The starting design is a 72-residue helical minibinder modelled against a HEPN domain-containing protein from the Parcubacteria group.

Target: MPKLDVPTKTINKSQYKNYLQKANEFFSAMRDAYLDEIWNAVALNAVHAAVSANDAFCTYHYGVRCVSPKHADAVKLLISLSKDEETKKNSTHLAWLINRKNLVEYEARLFTAKEAETATKHAERFLRWVKSKLS

Starting binder: MKKKTRAEKLFEFLLWLVSDYLEGDYSGLSEKTKKVFDEVKELYEEYKKSGYKNEEKILKKLAKIYERFFYF

Folding the sequences together gives this model.
Amino acid sequence: MPKLDVPTKTINKSQYKNYLQKANEFFSAMRDAYLDEIWNAVALNAVHAAVSANDAFCTYHYGVRCVSPKHADAVKLLISLSKDEETKKNSTHLAWLINRKNLVEYEARLFTAKEAETATKHAERFLRWVKSKLS
Amino acid sequence: MKKKTRAEKLFEFLLWLVSDYLEGDYSGLSEKTKKVFDEVKELYEEYKKSGYKNEEKILKKLAKIYERFFYF
Repeated sequence: MPKLDVPTKTINKSQYKNYLQKANEFFSAMRDAYLDEIWNAVALNAVHAAVSANDAFCTYHYGVRCVSPKHADAVKLLISLSKDEETKKNSTHLAWLINRKNLVEYEARLFTAKEAETATKHAERFLRWVKSKLS
Repeated sequence: MKKKTRAEKLFEFLLWLVSDYLEGDYSGLSEKTKKVFDEVKELYEEYKKSGYKNEEKILKKLAKIYERFFYF
């Protein structure tokens, strides 16, 4: 078992349901924003859906969640906890979204329709994979 | 340029969303997901054949299919 060099908090595993509910709600908001062509809102909700899905995964399987102020550490935690190739492959969806969190939330540049489409695909692929691992 | 209805946008969103799984089939999707996706395709064809009429009724039907897509 790898030692965790990412700050974590121990969480009751049953609370994965709350994180999954949050992920689903953010995804629905992302979809509605997409239909309304509000590209910045699409990207914001895509990021939050993926982060909540990751919290659900880590809580369900390992009873922990990332509490690091550095959002990229959530990806490090995921691949540290679950070292198989399937997790590594699917973690790229989370990484793509997290790497753009500051752009979405703080920078002046507006997300384009194409960027919002890409964000939507990453969020959907990651959420679907997480759900497949929550029996 | 012809403006799409909200129902058209939602159908296209759902079909586009799974397109990577659909390189001509439903590879990589569960059987339940494949069935839901087939229902989406059938409903979209119904909507097109109607001349894009009765949008509210179509949206209600699609909303029920969509809930099964994300909550089963």

The binder's first helix lies along the target, with Leu10, Phe13, Trp16 and Leu17 packing on a surface that includes target Tyr34, Leu35, Thr120 and Glu124. Binder Arg6, Lys9 and Asp20 form salt bridges. On its third helix, Tyr66, Phe69 and Phe70 meet target Arg31, Arg128 and Phe27, respectively.

All structures and binding effects here are computed predictions, not measurements. Every mutation is in the binder, and each mutant is built on and compared with the best design so far.

## Mutant 1: Y21R

Problem: Tyr21, on the first helix, packs against target Arg125 and Arg128. Does Y21R disrupt association with the target?

Solution: No, association is predicted to improve, and Y21R is carried forward. Arg21 makes no steady contact, so its role is unexplained. Elsewhere, binder Tyr66 gains a hydrogen bond to target Ser28, and binder Phe72 gains packing on target Phe27 and a backbone hydrogen bond to Asn24.

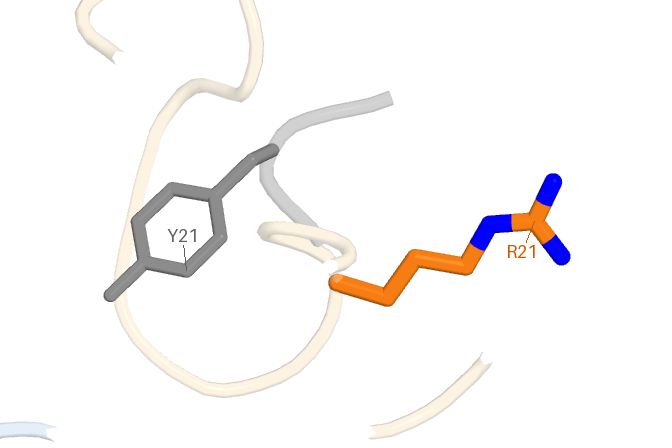
Y21R, with the earlier binder laid onto the new pose, shows the old side chain in gray and the new in orange; target residues, blue in these close-ups, are too distant to appear. Dashes in these pictures mark polar contacts in a single prediction; only those that persist from model to model count as bonds in the text.

## Mutant 2: L17M/F69L/F72L

Problem: Leu17 packs on target Glu124, Phe69 on Arg128, and the terminal Phe72 on Phe27, Leu127, Arg128 and Lys131. Does L17M/F69L/F72L bind less well than the best design so far?

Solution: Yes, far less well in the prediction, with no reliable placement on the target. Losing two aromatic rings may weaken packing, but no single mutation can be blamed.

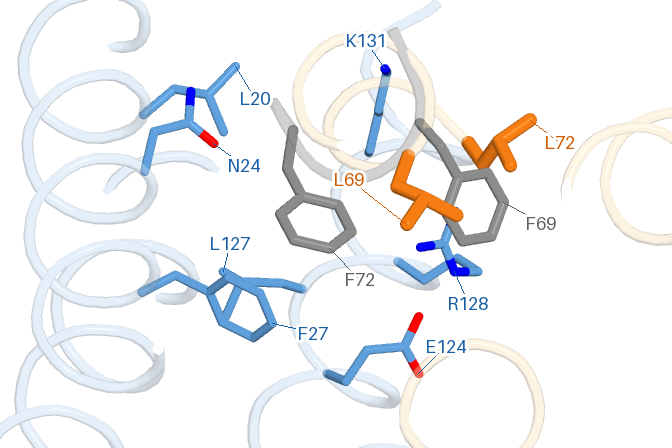
F69L and F72L are laid onto the earlier pose near target Phe27, Leu127, Arg128 and Lys131.

## Mutant 3: F72S

Problem: Phe72 also hydrogen-bonds through its backbone to target Asn24. Would F72S, which changes this residue alone, hurt the binder's grip?

Solution: Yes, it is expected to weaken binding. Ser72 has no lasting contact, although binder Phe70 and Tyr71 gain hydrogen bonds to target Lys131 and Ser28, respectively. These apparently cannot replace a large hydrophobic ring.

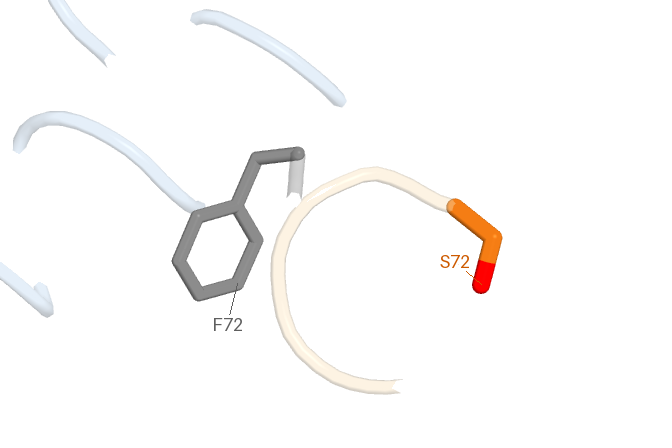
F72S is shown with the earlier binder laid onto the new pose and no target residue in range.

## Mutant 4: Y71S

Problem: Tyr71, in the binder's tail, packs on target Asn24 and makes a backbone hydrogen bond to Lys131. Is Y71S worth making?

Solution: Probably not; predicted binding falls sharply. Ser71 loses its hold and the pose shifts. Binder Trp16 and Phe70 gain contacts, but Tyr66 loses its bond to target Ser28, and Phe72 leaves target Asn24 and Phe27. Bulk at position 71 probably helps seat the tail.

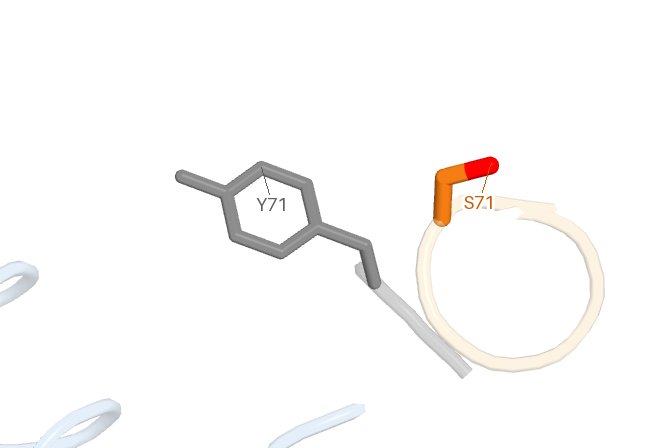
Y71S is shown with the earlier binder laid onto the new pose; no target residue is near enough to draw.

## Mutant 5: R6Y

Problem: Arg6, early in the first helix, packs on target Leu35 and forms a salt bridge with Asp36. Does R6Y disrupt association?

Solution: Yes, severely, according to the prediction, and no dependable pose emerges. Tyrosine offers a packing surface but no positive charge, so the lost salt bridge is a likely cause.

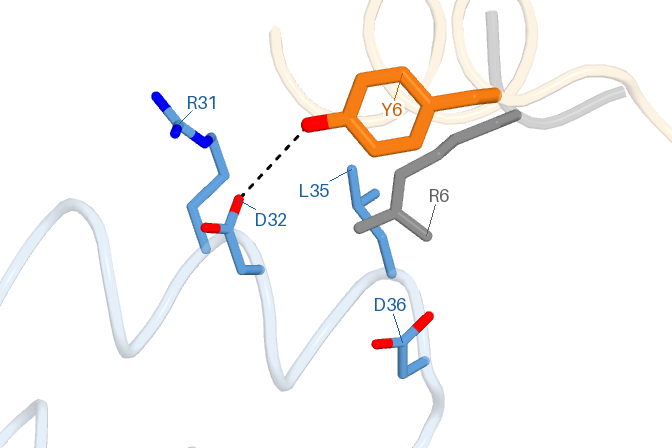
R6Y is shown beside target Arg31, Asp32, Leu35 and Asp36.

## Mutant 6: E46K/Y66F/Y71L

Problem: Glu46, on the second helix, has no steady target contact. Tyr66 packs on target Phe27 and Arg31 and bonds to Ser28, while Tyr71 touches Asn24 and Lys131. Does E46K/Y66F/Y71L bind less well than the best design so far?

Solution: No, it is predicted to bind far better, and all three mutations are kept. Lys46 stays clear of the target. Phe66 packs on target Phe27, Ser28 and Arg31, and Leu71 adds Phe27 to that position's contacts. Binder Phe70 gains target Glu124, while Phe72 trades target Phe27 and Arg128 for Leu20 and Ala23. Better hydrophobic packing is a plausible explanation, though the mutations' contributions cannot be separated.

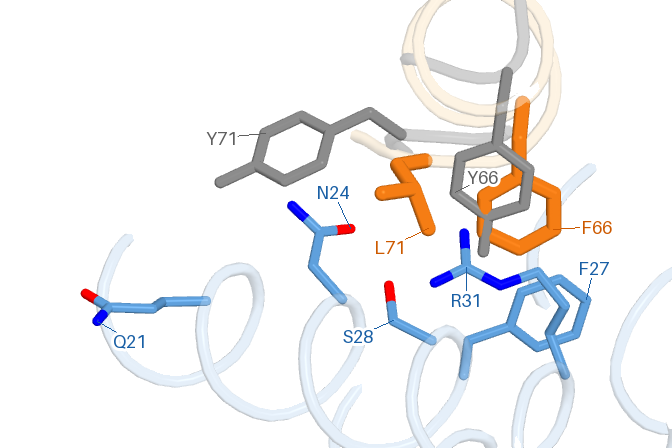
Y66F and Y71L are shown with target Asn24, Phe27, Ser28 and Arg31.

## Mutant 7: L17K

Problem: Leu17, midway along the first helix, packs against target Glu124. Would L17K hurt the binder's grip?

Solution: Yes, predicted binding weakens greatly, leaving the pose uncertain. Pairing lysine with glutamate looks attractive, but leucine probably uses the nonpolar stem of that glutamate as a packing surface.

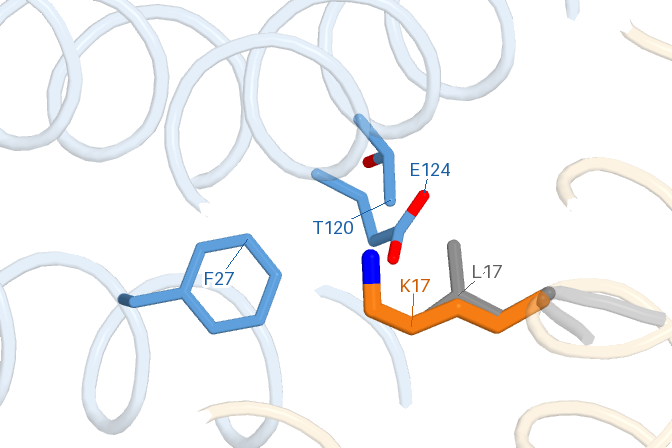
L17K is laid onto the earlier pose beside target Phe27, Thr120 and Glu124.

## Mutant 8: F13Q

Problem: Phe13, on the first helix, rests against target Arg31, Tyr34 and Thr120. Is F13Q worth making?

Solution: Probably not; a large loss of binding is predicted. The binder adopts a different pose, with Gln13 against target Glu25 and Phe26. The ring likely anchors the helix in a way that a polar amide cannot.

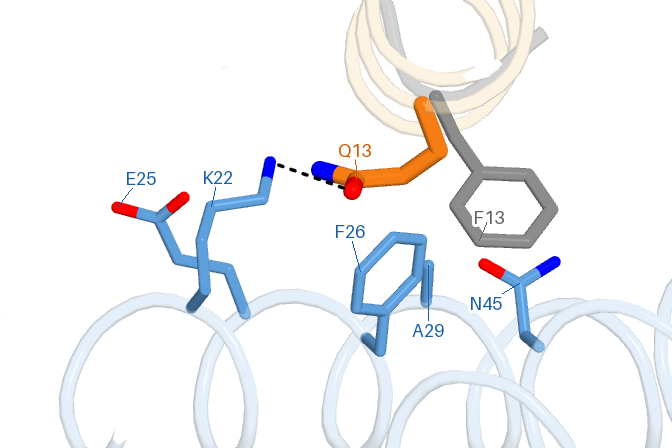
F13Q is shown near target Glu25 and Phe26, with the earlier binder laid onto the new pose.

## Mutant 9: K9E/E23K/F70W

Problem: Lys9 now only grazes target Leu35 and Glu37, Glu23 has no steady partner, and Phe70 packs on target Phe27 and Glu124. Does K9E/E23K/F70W disrupt association?

Solution: Yes, heavy disruption is predicted, without a trustworthy pose. Glu9 might repel target Glu37, or tryptophan might crowd its site, but these effects cannot be told apart from that of E23K.

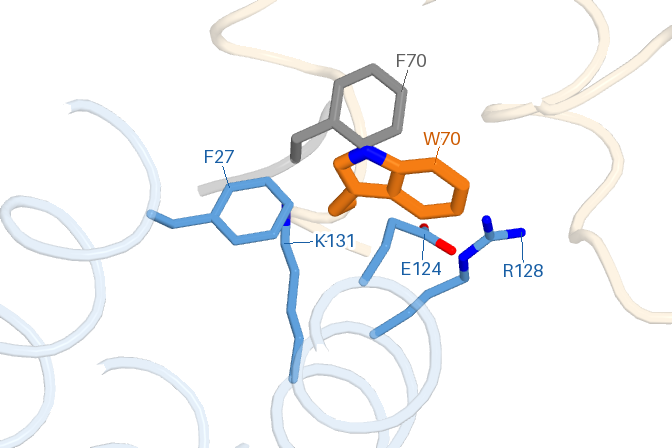
F70W is laid onto the earlier pose among target Phe27, Glu124, Arg128 and Lys131.

## Mutant 10: F70H

Problem: Phe70 sits at the end of the third helix, against target Phe27 and Glu124. Does F70H bind less well than the best design so far?

Solution: Yes, predicted binding is much poorer, and the binder has no convincing placement. Histidine keeps a ring, but one probably too small and polar for this packing.

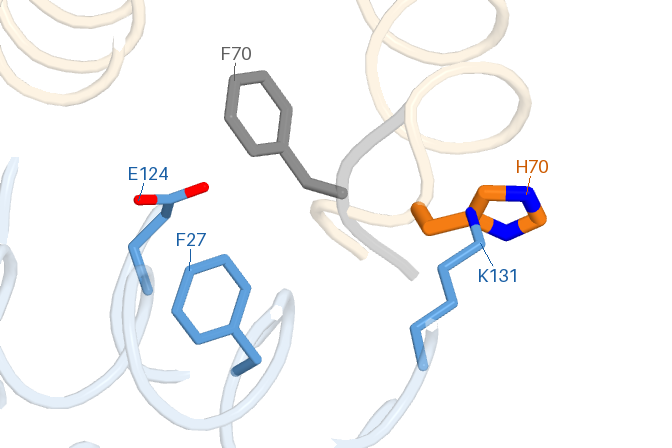
F70H is laid onto the earlier pose with target Phe27, Glu124 and Lys131.

## Mutant 11: F70K

Problem: One of Phe70's partners, target Glu124, is acidic. Would F70K hurt the binder's grip?

Solution: Yes, a steep decline is expected, again with an unresolved pose. Any attraction to Glu124 seems unable to replace the ring's packing on target Phe27, and nearby Lys131 may repel the new charge.

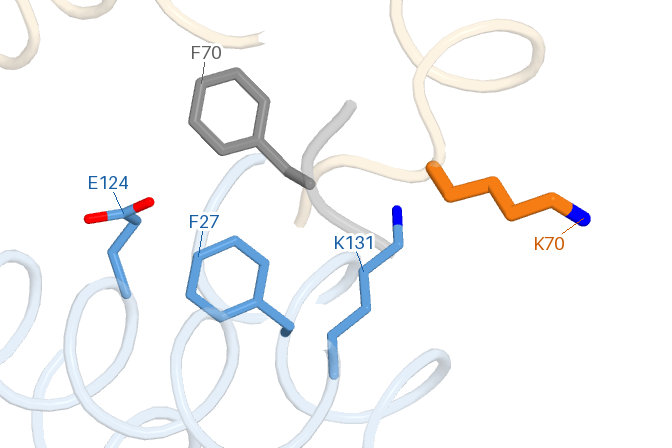
F70K is laid onto the earlier pose next to target Phe27, Glu124 and Lys131.

## Mutant 12: K9M/F66M/F72Y

Problem: Lys9 brushes the target, and Phe66 covers target Phe27, Ser28 and Arg31. Phe72 nestles among target residues including Leu20, Ala23, Ala53, Leu127, Val130 and Leu134. Is K9M/F66M/F72Y worth making?

Solution: Probably not; predicted binding drops greatly and no pose is credible. A hydroxyl may suit Phe72's greasy pocket poorly, though either methionine could also be responsible.

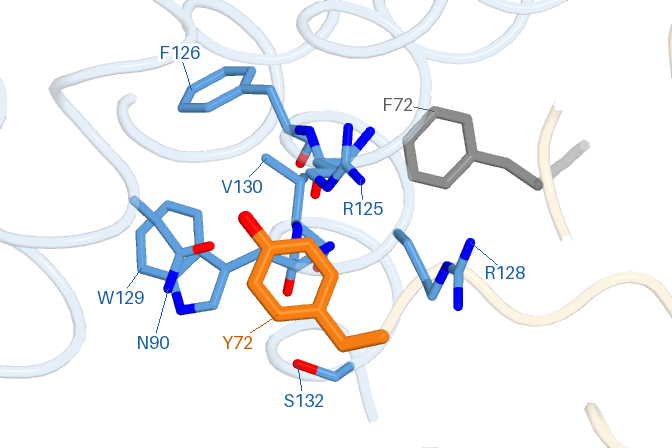
F72Y is laid onto the earlier pose, with target Phe126, Arg128, Trp129 and Val130 among the residues drawn.

## Mutant 13: L71Q

Problem: Leu71 packs on target Asn24 and Phe27, and its backbone bonds to Lys131. Does L71Q disrupt association?

Solution: Yes, strongly in the model, which cannot place the binder reliably. Glutamine is close to leucine in size, so together with Y71S this suggests a need for nonpolar surface as well as bulk.

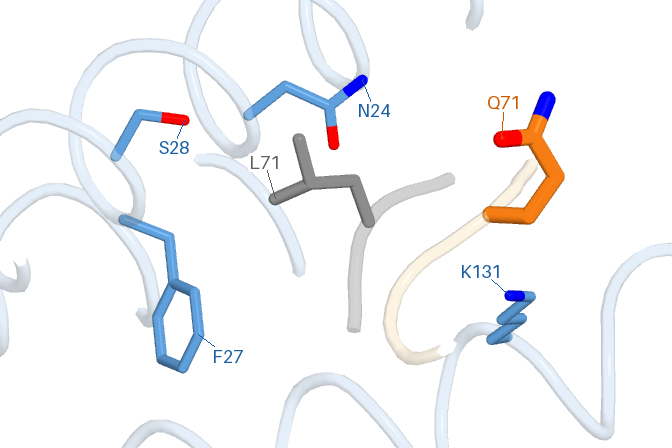
L71Q is laid onto the earlier pose beside target Asn24, Phe27, Ser28 and Lys131.

## Mutant 14: K9T

Problem: Lys9, on the first helix, lightly contacts target Leu35 and Glu37. Does K9T bind less well than the best design so far?

Solution: Yes, binding is predicted to be weaker. Thr9 packs on target Leu35, but binder Trp16 loses target Tyr34, and binder Arg21 loses a contact it has by now made with target Arg128. Threonine suits helices less well than lysine and may subtly disturb this one.

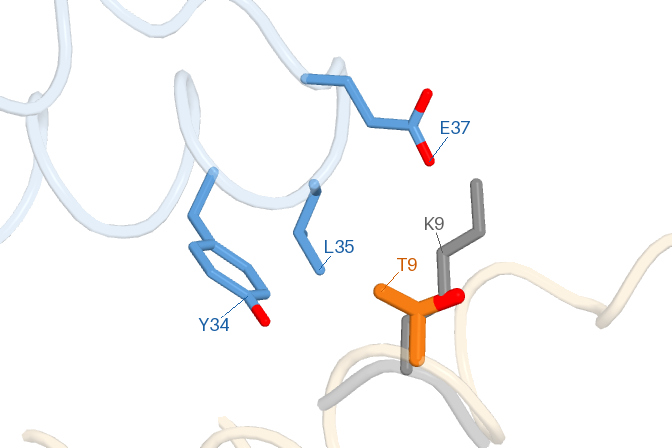
K9T is shown with target Tyr34, Leu35 and Glu37.

## Mutant 15: L17S

Problem: Leu17 rests its branched side chain on target Glu124. Would L17S hurt the binder's grip?

Solution: Yes, the predicted loss is large, with no well-defined pose. Since both long, charged lysine and short, polar serine fare poorly, this position probably needs hydrophobic filling.

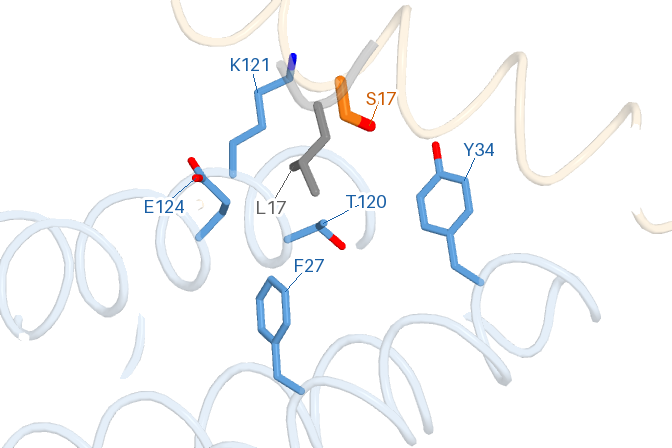
L17S is laid onto the earlier pose near target Phe27, Thr120, Lys121 and Glu124.

## Mutant 16: G24D

Problem: Gly24, in the loop after the first helix, makes no steady target contact. Is G24D worth making?

Solution: Probably, yes. A gain in binding is predicted, and G24D is carried forward. Asp24 forms a salt bridge with target Arg128, and binder Trp16 gains a hydrogen bond to target Glu117. These likely outweigh binder Asp20 coming close to the like-charged target Glu124.

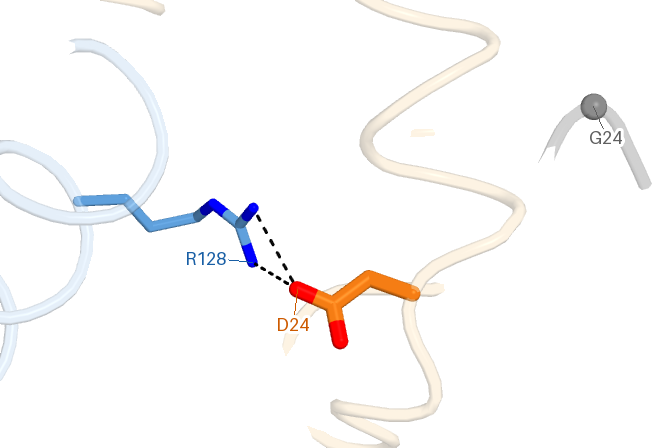
G24D is shown with target Arg128, the earlier binder laid onto the new pose.

## Mutant 17: F70L

Problem: Phe70 spans target Phe27 and Glu124. Does F70L disrupt association?

Solution: Yes, predicted association is far weaker. Leu70 keeps target Phe27 and gains a backbone hydrogen bond to Lys131, but loses Glu124. Binder Leu71 slips off target Asn24 and Phe27, and Trp16 loses its bond to target Glu117. Hydrophobicity alone seems insufficient; phenylalanine's size and flat shape probably matter too.

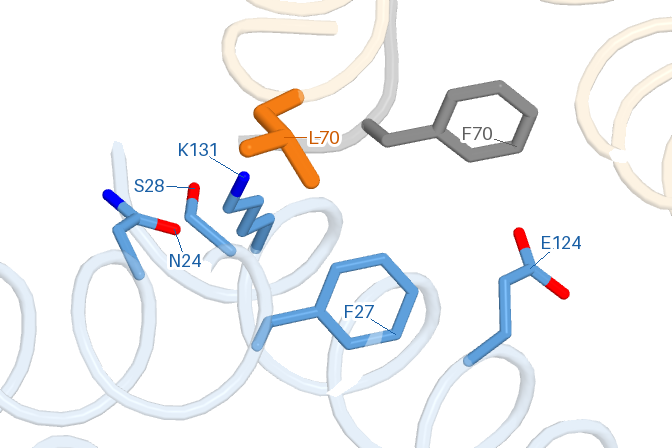
F70L is shown among target Asn24, Phe27, Ser28, Glu124 and Lys131.

## What this target wants

The best design overall is mutant 16, carrying Y21R/G24D/E46K/Y66F/Y71L. It is predicted to bind far better than the starting design, with a confidently modelled interface.

Final binder: MKKKTRAEKLFEFLLWLVSDRLEDDYSGLSEKTKKVFDEVKELYEKYKKSGYKNEEKILKKLAKIFERFFLF

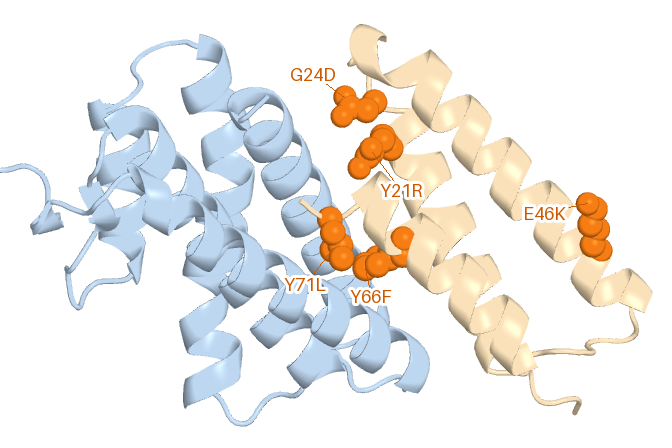
The final complex shows the target in pale blue, the binder in pale orange and the side chains changed from the start as orange spheres.

The predictions favor two hydrophobic contact regions. On the binder's first helix, Phe13 and Leu17, accompanied by the untested Leu10 and Trp16, cover the surface around target Tyr34, Leu35, Thr120 and Glu124. At the binder's C-terminal end, Phe66, Phe70 and Leu71 gather around target Phe27, while Phe72 fills the pocket lined by target Leu20, Ala23, Leu127 and Leu134.

Around these regions, the predictions favor complementary charges: binder Arg6 with target Asp36, and binder Asp24 with target Arg128. The final model also pairs binder Arg21 with target Glu124, and binder Asp20 with target Lys121 and Arg125. Lysine is preferred to threonine at binder position 9.

The predictions argue against removing the charge at binder position 6, replacing Phe70 even with leucine, or putting small polar or charged side chains into packing positions 13, 17 and 70 to 72, even when an opposite charge lies nearby.